Substitutions in a nanobody against Cmr5

The target is the CRISPR type III-B/RAMP module-associated protein Cmr5 from Anaerolineaceae.

Target sequence: MAETVTEQRSLEQKRASHAYNSILEAKQSNVKELKSVARDAPASIQSNGLGQTLAFWKSKDKNKEKEKRYWVIYNHLSSWLKDQRVFEGSDLLVWIATTASSLHYRQATAEALAYLNWYKRFAEAELPDSTKE

Starting nanobody, numbered sequentially: QVQLQESGGGLVQAGGSLRLSCAASGSITDITGMGWYRQAPGKQREFVAISLGDLIIYAGSVKGRFTISRDNAKNTVYLQMNSLEPEDTAVYYCNVLWEGKDYWGQGTQVTVSA

This is the structural model for those sequences.
Amino acid sequence: MAETVTEQRSLEQKRASHAYNSILEAKQSNVKELKSVARDAPASIQSNGLGQTLAFWKSKDKNKEKEKRYWVIYNHLSSWLKDQRVFEGSDLLVWIATTASSLHYRQATAEALAYLNWYKRFAEAELPDSTKE
Amino acid sequence: QVQLQESGGGLVQAGGSLRLSCAASGSITDITGMGWYRQAPGKQREFVAISLGDLIIYAGSVKGRFTISRDNAKNTVYLQMNSLEPEDTAVYYCNVLWEGKDYWGQGTQVTVSA
């Protein structure tokens, strides 16, 4: 009766779990208008690339209530990629700009998209709509 | 290539229960995940529950009231919906994650009257 079904969590399970916990954390912290950023994030990466998307997020003023949402998603994605040892060092964008090889950058981009698809799905289910003040 | 057949929808009074099922057929093996989403009129499709192997995740709005389960031998996923409320009214879609791709059913209507 030994089944491979008792085997370990797949990478997909880990992505989903981390993304879900990240969205619940943001919900508990009442991060304003995170849902809209989460909805747009995969498309932004597909259109502008990972580096440009991250640079845009980090350009925002983390002390403004509606702009801190960009730092929140940046930190969640960075936490996931660090957990998976996609990059090393203290800052994901710095690693991309100074250290990442073309191959590692493409791998980071693919993993970011896979993770953010879960992040988007859970944000749509758990977070309030952006019409709220 | 992947075919999904939902059933079990219908009309029920608030406080009632329904059980949805969805069978996946076609040339498929080793389904990564099976789950449920819903779409109310005028709203975007939203996640309800998913089973990814032994990992089960529920949306907060249904946790404690809904239970997802799978019969891997039949490639079938179920959603037991208890303590139904009018806010649960939606078209419920079966979702299968297989070989990195999402597959969707045609949906089954669930209507909860006051």

All structures and binding outcomes here are computed predictions, not measurements.

Is L55N an upgrade for binding over the starting design, our reference?

Prediction: No, it's a large downgrade. The binder's Leu55, in CDR2, rests against the target's Arg9 and Gln13, and with asparagine the model finds no reliable placement for the nanobody. Both target residues have nonpolar stems, which leucine probably covers better than a polar amide can.

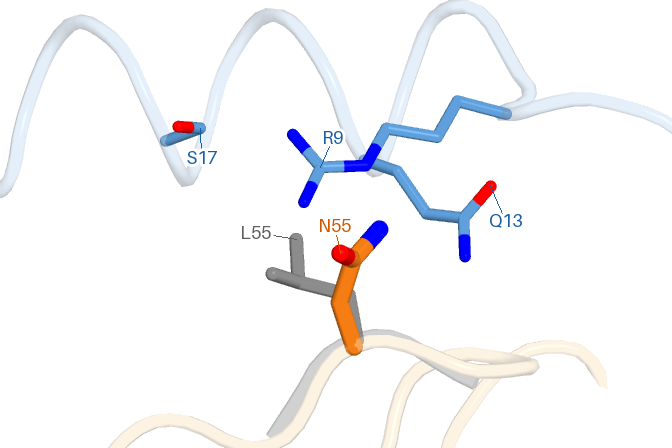
L55N overlaid on the reference pose, with the old side chain gray, the new one orange and the target's Arg9, Gln13 and Ser17 blue. Each close-up shows one of several predicted models, with close polar atoms joined by dashes; the description keeps to bonds found in a majority of the models.

After N95P, how well does this binder bind?

Prediction: Probably far less well than before. The binder's Asn95, at the start of CDR3, only grazes the target's Arg121, too little to explain why the docking becomes uncertain. Proline may distort the backbone that supports the loop.

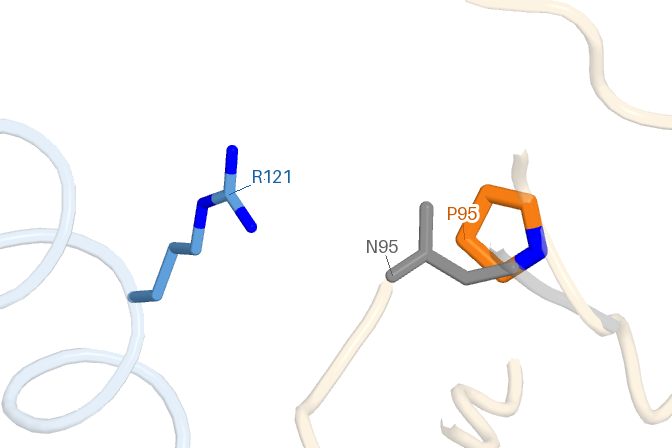
N95P overlaid on the reference pose, beside the target's Arg121.

Would you expect Y58M with L97T to loosen this binder's hold on the target?

Prediction: Yes, it loosens greatly. The binder's Tyr58, in CDR2, makes a backbone hydrogen bond to the target's Tyr20, while Leu97 in CDR3 lies against the target's Glu12. The variant has no dependable pose. Threonine may be too short to replace leucine, but either substitution could be responsible.

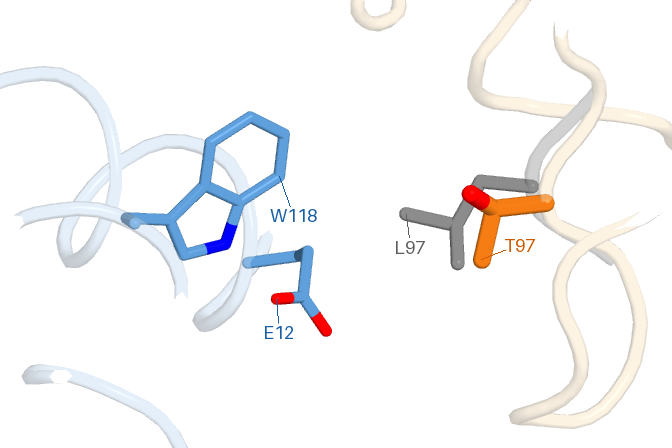
L97T overlaid on the reference pose, near the target's Glu12 and Trp118.

Rank L55E plus Y58K against the reference: which binds more strongly?

Prediction: The reference, by far. Glutamate in place of the binder's Leu55 might seem a natural partner for the target's Arg9, yet no convincing complex forms. As with asparagine, lost nonpolar contact is a plausible cause, though the binder's new Lys58 may contribute.

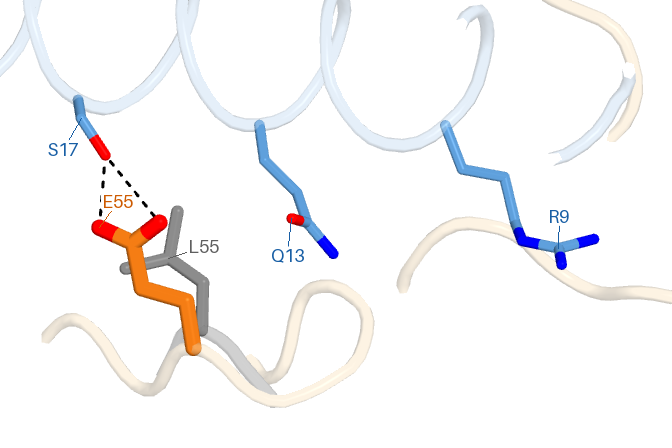
L55E with the target's Arg9, Gln13 and Ser17.

Is D54L an upgrade over the reference?

Prediction: No, it's a steep downgrade. The binder's Asp54, in CDR2, hydrogen-bonds to the target's Gln13, and the variant cannot be placed with confidence. A leucine side chain makes no hydrogen bonds and may also suit this loop's shape less well.

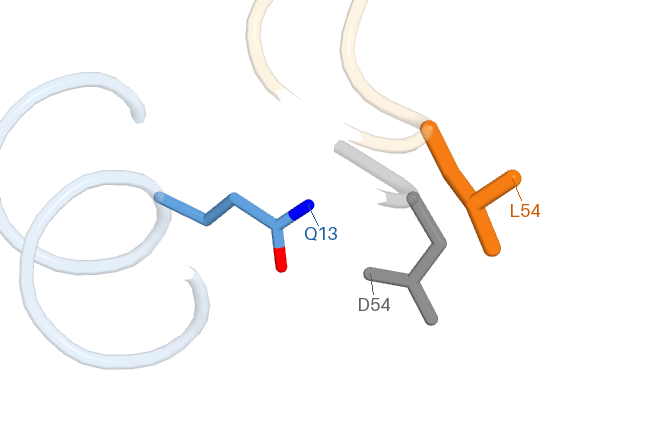
D54L beside the target's Gln13.

After Y58F and L97N, how well does the nanobody bind?

Prediction: Probably less well than before, and its pose is uncertain. Phenylalanine could in principle keep the backbone bond to the target's Tyr20. Suspicion therefore leans toward losing the binder's Leu97 from the target's Glu12, but this step does not separate the two.

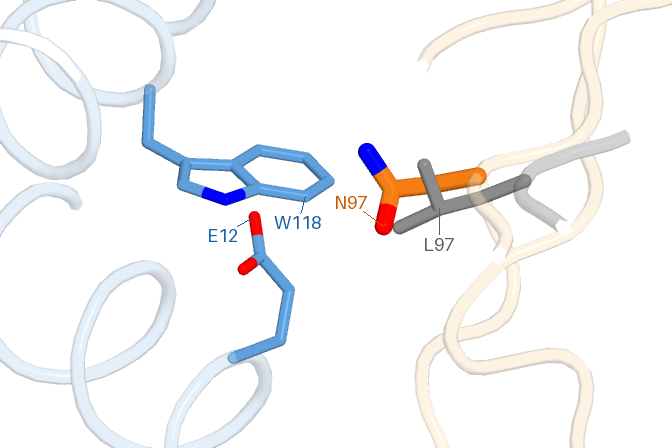
L97N near the target's Glu12 and Trp118.

Would you expect L52T with Y58M to loosen the hold?

Prediction: Yes, sharply. The binder's Leu52, in CDR2, sits against the target's Gln13 and Trp118 and makes a backbone hydrogen bond to that glutamine. No clear binding mode survives. The smaller, more polar threonine probably covers the tryptophan poorly, although Y58M again clouds the cause.

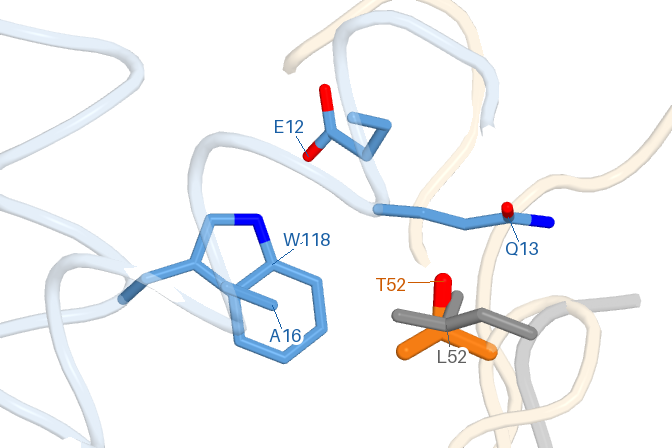
L52T among the target's Glu12, Gln13, Ala16 and Trp118.

Rank Y58M plus D102Y against the reference: which binds more strongly?

Prediction: The reference, by a wide margin. The binder's Asp102, in CDR3, forms a salt bridge with the target's Arg121. Tyrosine removes the charge and adds bulk, which may be why the variant docks unreliably, though Y58M could share the blame.

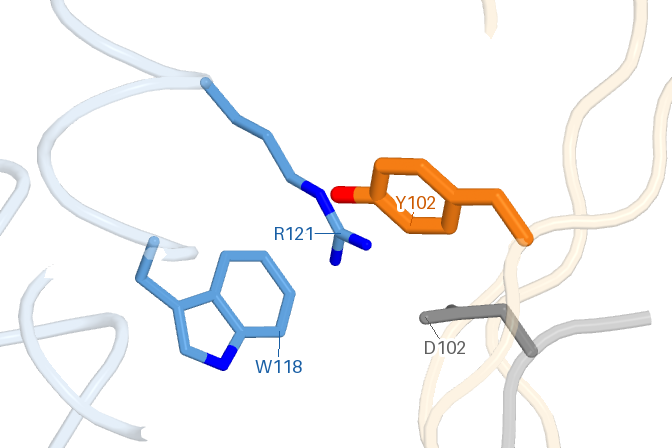
D102Y beside the target's Trp118 and Arg121.

Is T32H with L55H an upgrade for binding?

Prediction: No, it's a major downgrade, with no trustworthy pose. The binder's Thr32, in CDR1, fits against the target's Glu12, where a histidine ring may be too large. The other histidine replaces the binder's Leu55, again trading a nonpolar contact with the target's Arg9 and Gln13 for a more polar group.

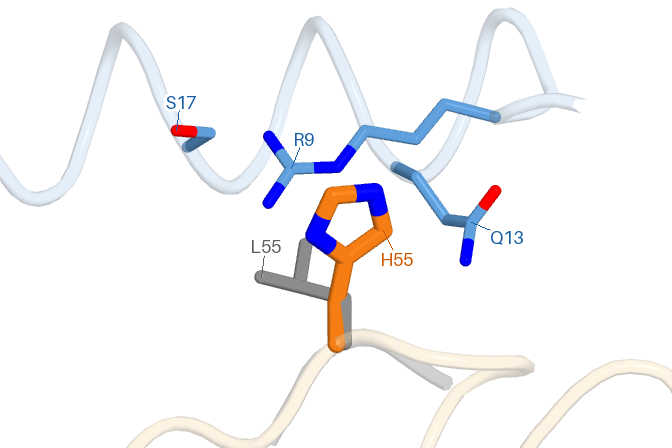
L55H overlaid on the reference pose, near the target's Arg9, Gln13 and Ser17.

After M34V, how well does this binder bind?

Prediction: Probably much better than before, and the variant becomes the reference. Neither methionine nor valine at this CDR1 position touches the target steadily. Elsewhere, the binder's Asp30 now meets the target's Val5, its Ile31 gains a backbone hydrogen bond to the target's Arg9, and its framework Gln44 reaches the target's Glu124. Its Leu52 loses the backbone bond to the target's Gln13. The effect looks indirect: this position usually faces the nanobody's core, so valine may shift how CDR1 sits.

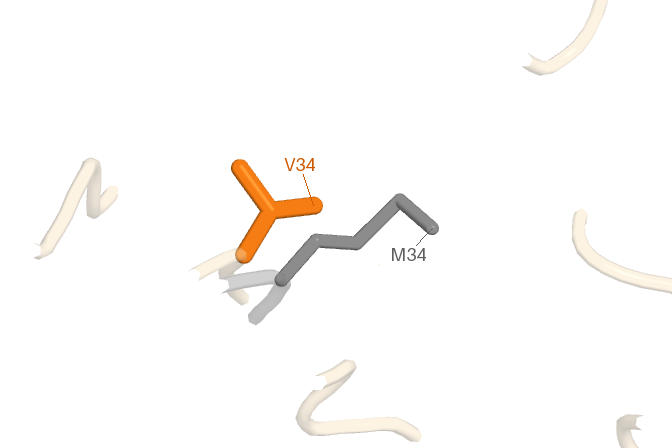
M34V, with no target residue close enough to draw.

Would you expect I31F with L52I to loosen the hold?

Prediction: No, it tightens, and both substitutions are carried forward. The binder's Phe31 keeps the backbone bond to the target's Arg9, while its Ile52 retains the target's Gln13 and Trp118 and adds Glu12. The binder's Thr29 also gains a backbone bond to that arginine, as its Asp30 leaves the target's Val5. Isoleucine may fit more broadly while staying hydrophobic, but the credit belongs to the pair.

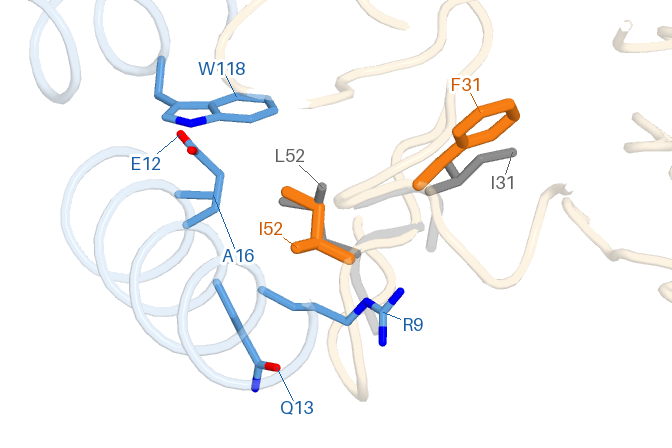
L52I and I31F with the target's Arg9, Glu12, Gln13, Ala16 and Trp118.

Rank I52G against the reference: which binds more strongly?

Prediction: The reference, by a long way. Glycine deletes the binder side chain that touches the target's Glu12, Gln13 and Trp118, and the complex is no longer well defined. It likely leaves a gap and makes CDR2 more flexible.

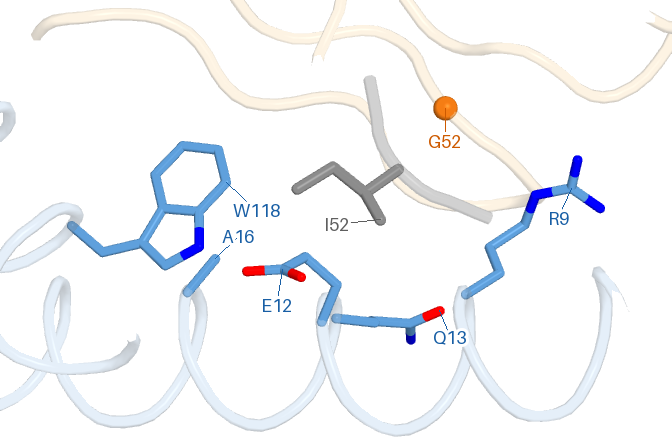
I52G overlaid on the reference pose, near the target's Glu12, Gln13 and Trp118.

Is I50M an upgrade over the reference?

Prediction: No, it's a large downgrade. The binder's Ile50, in CDR2, nestles against the target's Trp118 and Phe122. Methionine is also hydrophobic, yet yields no settled pose, suggesting that these rings favor a compact, branched shape over a long, flexible one.

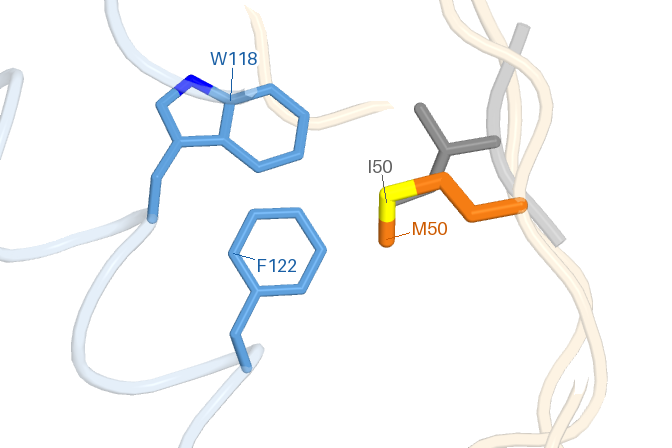
I50M beside the target's Trp118 and Phe122.

After Y58I and A59P, how well does the nanobody bind?

Prediction: Probably better than before, and both join the reference. By this step the binder's Tyr58 only brushes the target's Tyr20 and Glu126, and isoleucine keeps just a light touch on the former. The binder's Ala59 skims the target's Ala125 and Glu126, whereas proline rests firmly on that alanine and may stiffen the backbone. Nearby, the binder's Ile52 gains a backbone bond to the target's Gln13 as its Asp54 loses one. Its Ile57 reaches the target's Ala16, and its Leu55 leaves the target's Ser17. Neither substitution is tested alone.

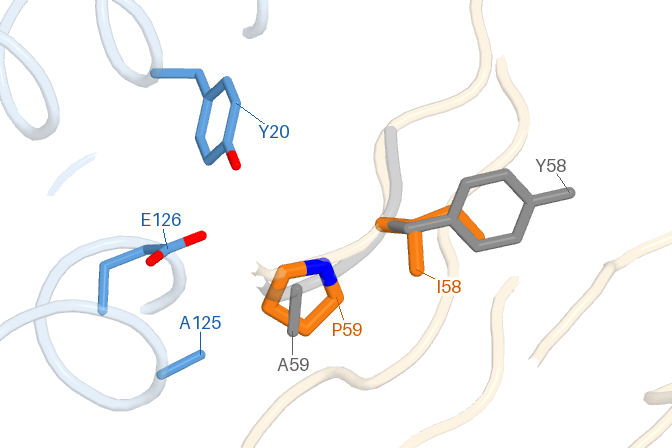
A59P and Y58I with the target's Tyr20, Ala125 and Glu126.

Would you expect I52D with I57K to loosen the hold?

Prediction: Yes, severely, leaving no credible pose. The binder's Ile52 covers the target's Glu12, Gln13 and Trp118, and its Ile57 covers the target's Ala16, Tyr20 and Phe122. Burying charges on this largely nonpolar surface is probably costly, and aspartate may also repel the target's Glu12.

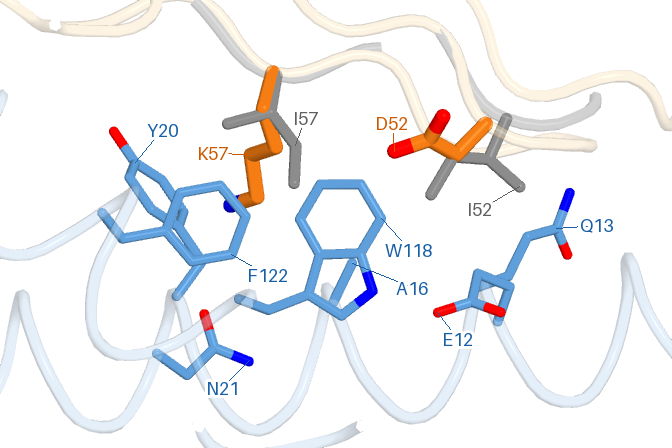
I52D and I57K overlaid on the reference pose, near the target's Glu12, Ala16, Tyr20, Trp118 and Phe122.

The best design carries I31F, M34V, L52I, Y58I and A59P. It is predicted to bind far better than the start, with a confidently modelled interface.

Final sequence: QVQLQESGGGLVQAGGSLRLSCAASGSITDFTGVGWYRQAPGKQREFVAISIGDLIIIPGSVKGRFTISRDNAKNTVYLQMNSLEPEDTAVYYCNVLWEGKDYWGQGTQVTVSA

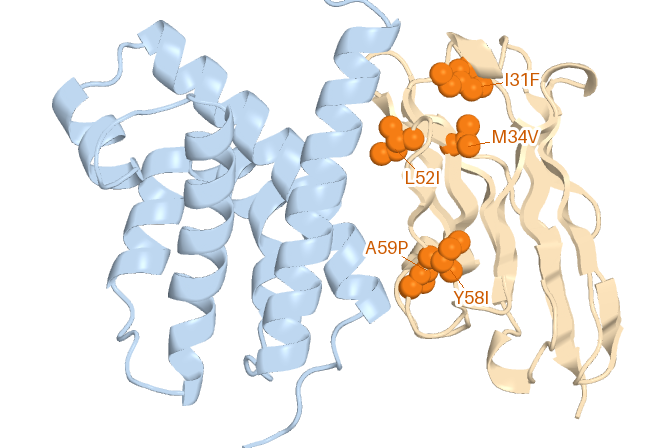
The final complex, with the target pale blue, the binder pale orange and the changed side chains as orange spheres.

The predictions favor a binder that lays hydrophobic side chains across the target's helices, around Tyr20, Trp118, Phe122 and Ala125. On the binder, that means branched isoleucines at 50, 52 and 57, alongside framework Phe47 and the Ile58 and Pro59 pair. Its Leu55, Leu97 and small Thr32 cover the neighboring stretch around the target's Glu12 and Gln13.

Polar contacts complete the modelled interface. The binder's acidic Asp102 and hydrogen-bonding Tyr37 hold the target's Arg121, while backbone bonds link binder positions 29 and 31 to the target's Arg9, and Gly60 to the target's Glu126. Away from the contact surface, valine is strongly favored over methionine at binder position 34.

The predictions argue against polar replacements for the binder's Leu55, glycine at 52, methionine at 50, leucine at 54 and proline at 95. Less directly, since the evidence comes from paired substitutions, they also discourage charges at 52 and 57, polar residues at 97 and losing the negative charge at 102.